Engineer: The target is a hemerythrin-like domain-containing protein from Sinorhizobium: MTRQQRAVVWAKPAKEVARRLHPHFVREEEFALPPLSLLGALATGKLAPGMTDVLALTDRLEAELSGMLGEHKEIVAALGDLVAAVKAENMPKYTVFAQKLVLHARTEEEVLYPAAILVGHYVKRVLGR

The starting binder is a nanobody, numbered sequentially along its chain: QVQLVETGGGLVQTGGSLRLSCKASGRTFGLSSLGWFRQAPGKERDFVAKIGLFYGFITYADSVKGRFTISRDNASNMVYLLMNNLKPEDTAVYYCAALIGGGGGGRAPDSYAYWGQGTQVTVSS

Analyst: All structures and effects here come from computational prediction, and none has been confirmed by experiment.

Engineer: Round 1 makes Y55R in the binder's CDR2, with the starting design as the reference. What happens?

Analyst: It is strongly disfavored by the calculation. Y55 lies against the target's F25, E29 and L33 and hydrogen-bonds to E28, while its backbone bonds to E29. With arginine, the complex cannot be placed reliably. A positive charge might seem suited to those glutamates, but it apparently cannot replace the ring.

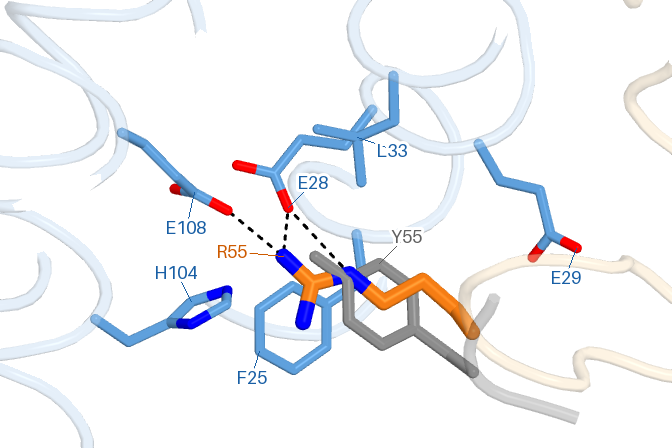
Y55R near the target's F25, E28, E29 and L33, with the old side chain gray, the new one orange and target residues blue. Dashes in these pictures mark polar contacts in a single prediction; the text counts only contacts that most of the models share.

Engineer: What about Y55N?

Analyst: That is a much poorer predicted binder, also without a trustworthy pose. Asparagine can form hydrogen bonds, but is probably too short and polar to cover the target's F25 and L33.

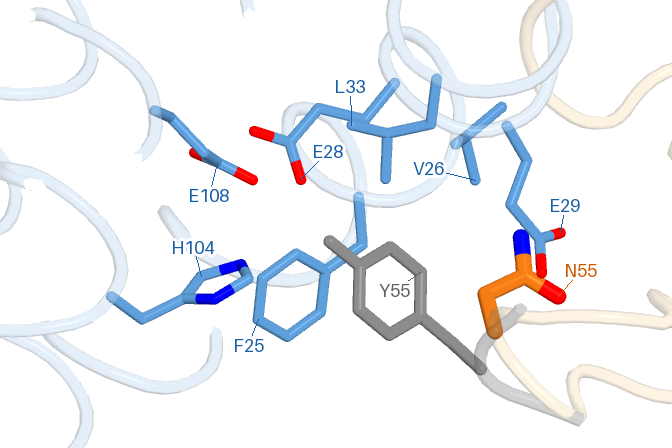
Y55N laid onto the earlier design's pose, near the target's F25, E28, E29 and L33.

Engineer: And Y55G?

Analyst: It is predicted to be severely damaging, and the binding arrangement is again uncertain. Glycine can still make backbone hydrogen bonds, so the bond to the target's E29 seems insufficient without a side chain to support it.

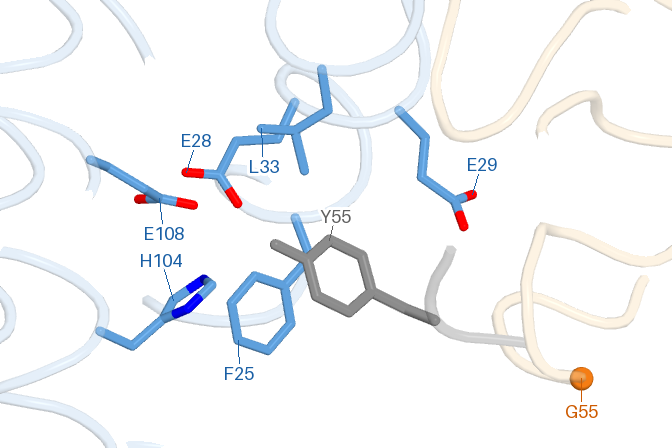
Y55G laid onto the earlier design's pose, beside the target's F25, E28, E29 and L33.

Engineer: Round 4 is F29V, in CDR1. How does it fare?

Analyst: The calculation disfavors it. The binder's F29 rests on the target's S37, L38, A41 and A48, whereas valine only grazes S37, L38, G50 and M51. The backbone bond between the binder's G102 and the target's E30 also disappears. Valine is hydrophobic but likely too small to span this patch.

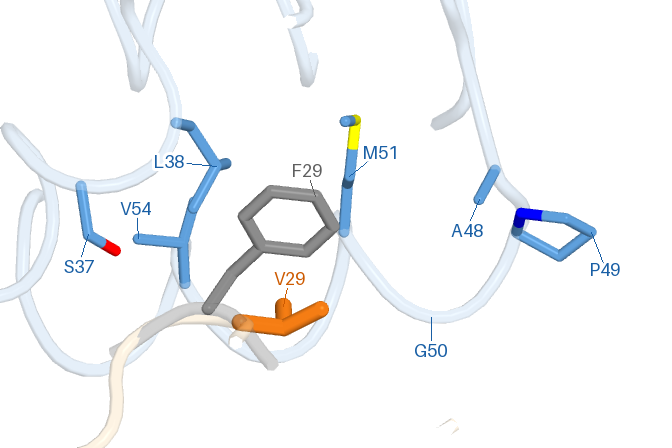
F29V with the target's S37, L38, A48, G50 and M51.

Engineer: What does G30Q do, one position along?

Analyst: It gives a far poorer predicted binder. The backbone of the binder's G30 hydrogen-bonds to the target's S37, and with glutamine no dependable pose emerges. There may be no room for the side chain, or the loop may need a conformation that glycine adopts more easily.

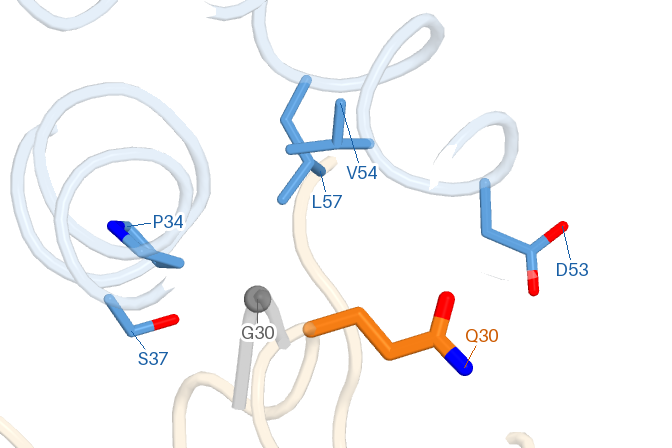
G30Q near the target's P34, S37, D53, V54 and L57.

Engineer: Round 6 tries T28I, also in CDR1.

Analyst: This is predicted to be advantageous, and it becomes the reference. Threonine has no consistent contact with the target, and isoleucine merely brushes S37. The neighboring binder residue F29 gains contact with the target's G50, so the benefit may come indirectly, from how the loop sits.

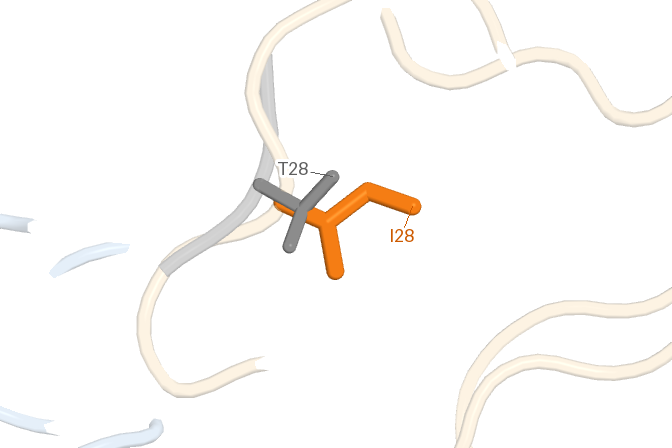
T28I, with no target residue close enough to be drawn.

Engineer: How does Y55F compare with that reference?

Analyst: It is predicted to be tolerated, with essentially no change, so tyrosine stays. Phenylalanine gives up the hydrogen bond to the target's E28, but lies against F25, E28, E29 and L33 and keeps the backbone bond to E29. Together with the arginine, asparagine and glycine results, this suggests that the aromatic ring matters and the hydroxyl is dispensable.

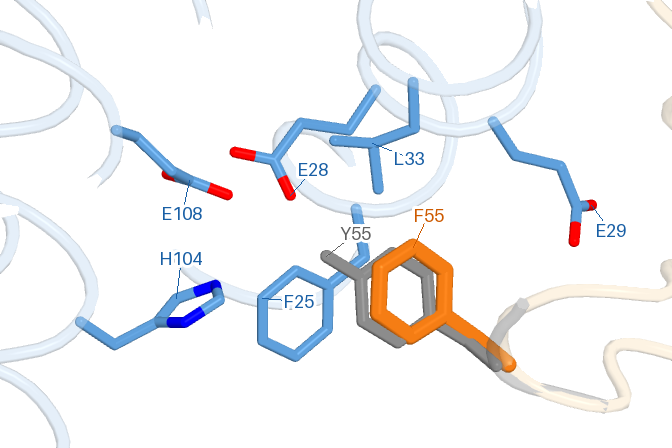
Y55F among the target's F25, E28, E29 and L33.

Engineer: Round 8 changes its neighbor, with F54V.

Analyst: The variant is a poorer predicted binder. The binder's F54 covers the target's E29, L33 and P34. Valine retains the contact and backbone bond with E29 but no longer reaches the hydrophobic pair. Although the binder's G56 gains a backbone bond to E29, its G30 and G102 lose theirs to the target's S37 and E30, and its F29 leaves A41. The larger side chain may help seat the other loops too.

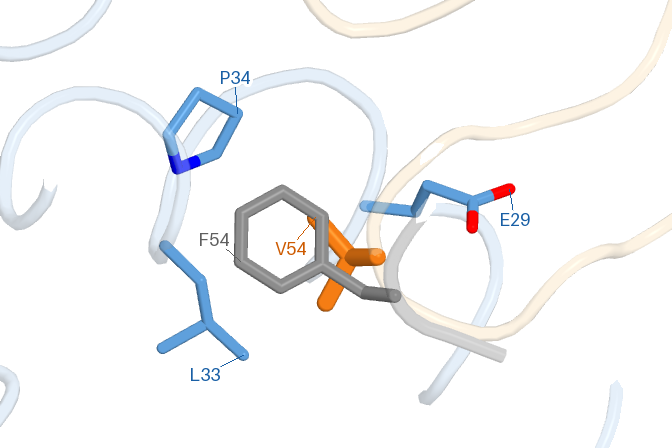
F54V beside the target's E29, L33 and P34.

Engineer: What is the effect of F57Q, in the same loop?

Analyst: It is disfavored by the calculation. The binder's F57 sits against the target's H22, F25 and V26. Glutamine hydrogen-bonds to H22 and touches E29, but gives up F25 and V26, and the binder's F29 loses the target's A41. A polar bond seems a poor trade for covering this largely nonpolar stretch of helix.

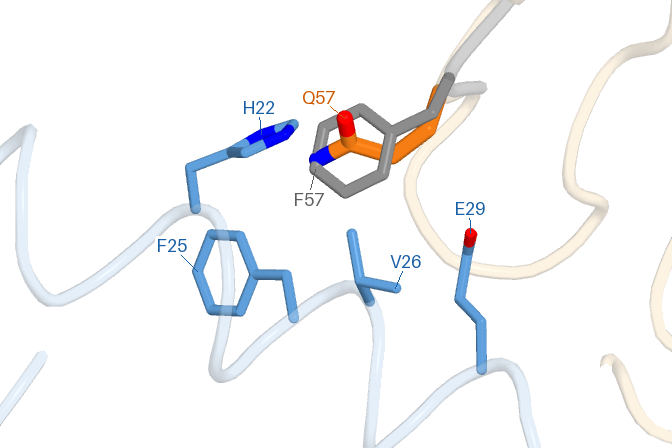
F57Q with the target's H22, F25, V26 and E29.

Engineer: Round 10 returns to CDR1 with I28F.

Analyst: That edit is predicted to be damaging. Either side chain only skims the target's S37, but the binder loses contacts elsewhere: F29 with the target's A41, F57 with V26, and G30's backbone bond with S37. Hydrophobicity alone therefore doesn't explain position 28. Isoleucine's shape may suit the loop better than a bulky ring does.

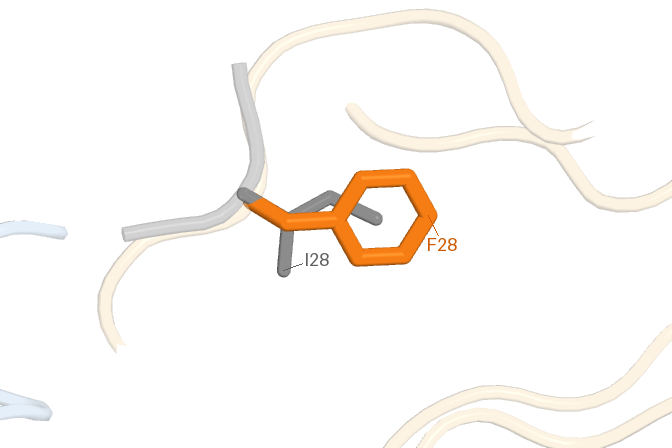
I28F, with no target residue near enough to appear.

Engineer: And G30I?

Analyst: The calculation strongly disfavors it and finds no convincing pose in which to assess the backbone bond to the target's S37. A polar and a nonpolar replacement have now had the same effect, which points to a need for glycine's small size or backbone freedom.

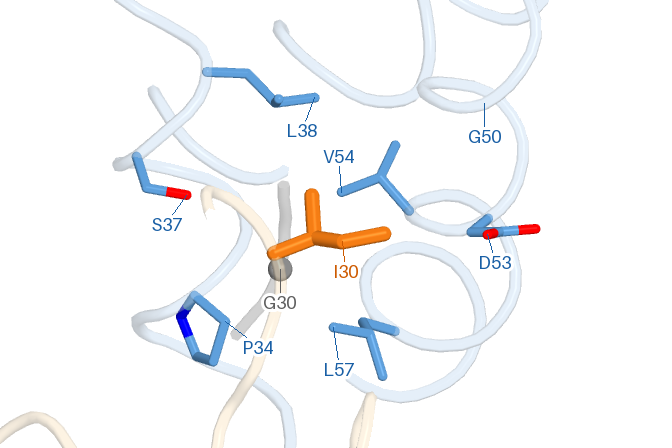
G30I near the target's P34, S37, L38, D53 and V54.

Engineer: Round 12 is L53S, in CDR2. What is the outcome?

Analyst: It is a better predicted binder and takes over as the reference. The binder's L53 has a backbone bond to the target's E29, while serine makes only faint contact with E29 and P34, which doesn't explain the gain. CDR1 changes more. The binder's F29 leaves the target's L38, A41 and G50, and the binder's R27 settles against G50 and M51, hydrogen-bonding to the G50 backbone. The smaller residue may allow this rearrangement.

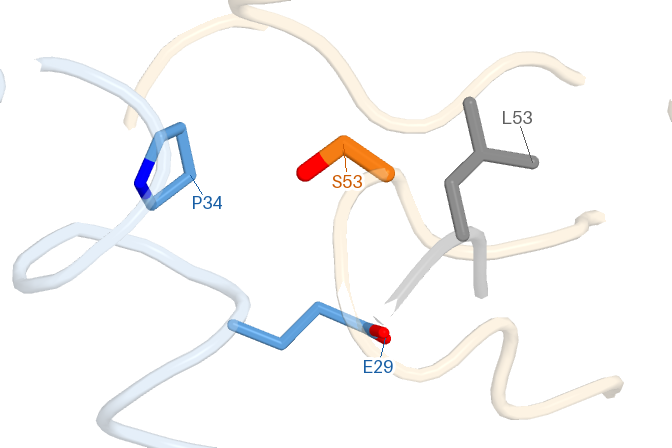
L53S next to the target's E29 and P34.

Engineer: Round 13 combines G56K and F57Y in CDR2 with Y114I in CDR3.

Analyst: Together they are predicted to be highly damaging, and none is kept. The binder's G56 and F57 both lose backbone bonds to the target's E29, which the lysine hardly reaches. Y57 retains the target's H22 and F25 but not V26 or E29. Y114 lies against the target's D53 and hydrogen-bonds to it, whereas isoleucine makes no lasting contact.

The binder's L31 and I100 also lose the target's D53, and Y55 loses its side-chain contact with E29. New bonds from the binder's S53 to E29, and a contact from F54 to the target's L36, evidently don't compensate. No single edit can be blamed.

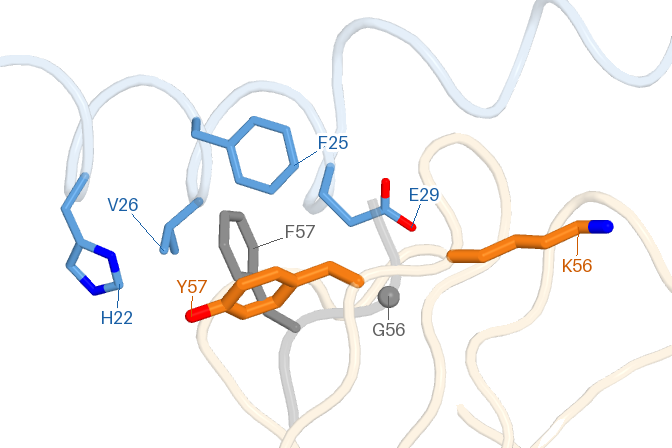
F57Y and G56K by the target's H22, F25, V26 and E29.

Engineer: What about I100M, in CDR3?

Analyst: It yields a much poorer predicted binder. The binder's I100 fits against the target's D53 and L57, while methionine only just reaches D53. The binder's R27 loses its hold on the target's G50 and M51, although G102 gains a backbone bond to the target's R60. A compact, branched side chain probably braces this region better than a flexible one.

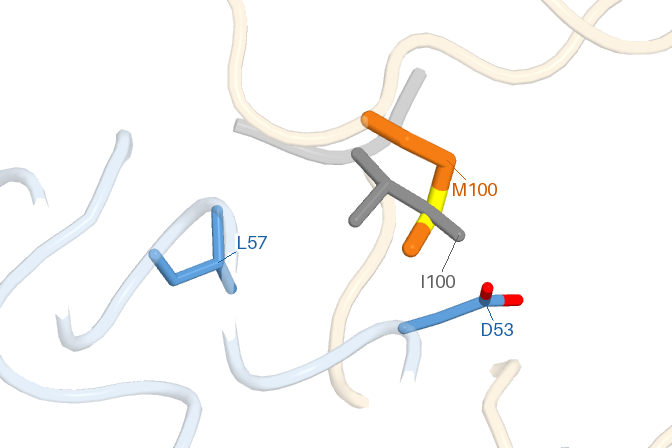
I100M with the target's D53 and L57.

Engineer: Round 15 makes G102A in the same loop.

Analyst: The calculation disfavors it. In this reference the binder's G102 lightly touches the target's E30 and R60. With alanine, the backbone bonds to R60, and the binder's R27 and L31 gain contact with the target's A41 and P34, respectively. However, R27 loses its contact and hydrogen bond with G50 and its salt bridge to the target's D53. Even a methyl group may shift the binder enough to disturb CDR1.

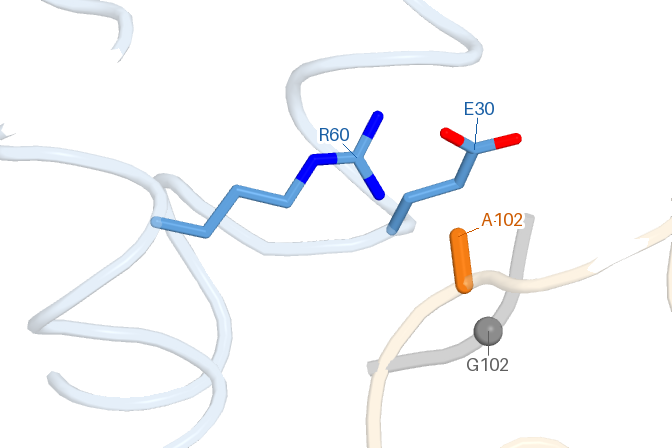
G102A near the target's E30 and R60.

Engineer: Round 16 combines R27Y and S33A in CDR1 with A108P in CDR3.

Analyst: The combination is favored by the calculation and becomes the reference. Like arginine, the binder's Y27 contacts the target's G50 and M51 and bonds to the G50 backbone. It replaces the salt bridge to D53 with a hydrogen bond and spreads over L38, A48 and D53. The binder's L31 trades the target's L38 for P34 and L57, and G102 regains its backbone bond to E30.

Binder positions 33 and 108 have no persistent target contact before or after. Tyrosine's broader coverage is a plausible cause, but the other edits could shape the loops, so the credit stays with the set.

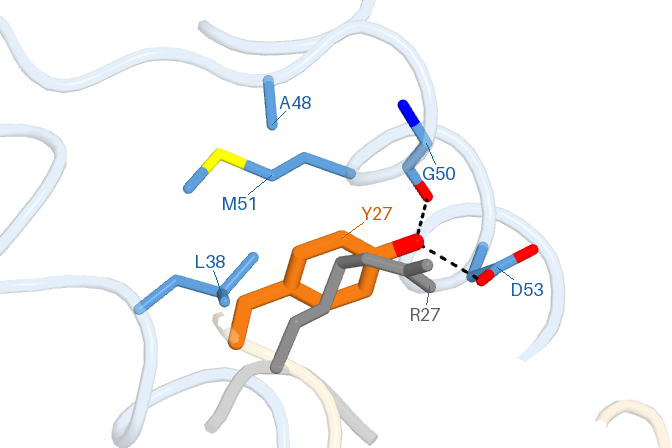
R27Y against the target's L38, A48, G50, M51 and D53.

Engineer: Which design is best overall?

Analyst: That one, carrying R27Y, T28I, S33A, L53S and A108P. It is a far better predicted binder than the start, with a confidently modelled interface: QVQLVETGGGLVQTGGSLRLSCKASGYIFGLSALGWFRQAPGKERDFVAKIGSFYGFITYADSVKGRFTISRDNASNMVYLLMNNLKPEDTAVYYCAALIGGGGGGRPPDSYAYWGQGTQVTVSS

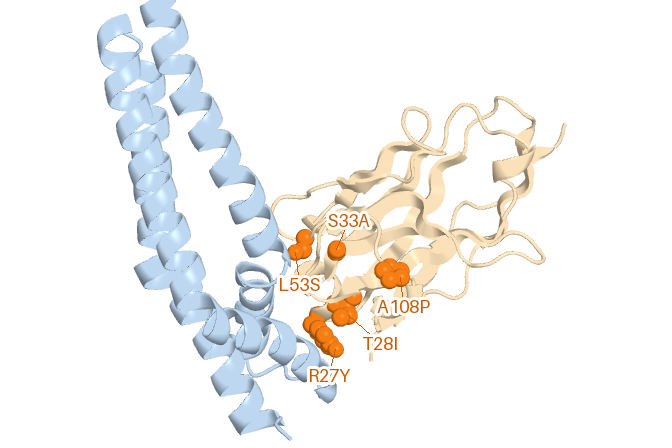
The whole final complex, with the target pale blue, the binder pale orange and the side chains that differ from the start as orange spheres.

Engineer: So what does this target want from a binder?

Analyst: The predictions favor aromatic side chains in CDR2 against the target's helical surface from H22 to P34. Binder position 55 takes tyrosine or phenylalanine, and phenylalanine suits 54 and 57. The backbone of all three, along with G56, bonds to the target's E29.

On the adjoining surface, the favored design spreads Y27 over the target's L38, A48, G50, M51 and D53, and L31 over P34, D53, V54 and L57. The binder's I100 covers D53 and L57, and Y114 bonds to D53, though Y27, L31 and Y114 are never tested singly. Glycine is preferred at binder positions 30 and 102, whose backbones bond to the target's S37 and E30. At the margins, isoleucine is favored at 28 and serine at 53, probably for indirect reasons.

The predictions argue against replacing the CDR2 rings with small, polar or charged residues, adding side chains at 30 or 102, or using phenylalanine at 28 or methionine at 100. Valine at 29 is also disfavored in the starting design, though F29 is no longer a main contact in the final one. On this target, a new hydrogen bond seldom makes up for lost nonpolar contact in the predictions.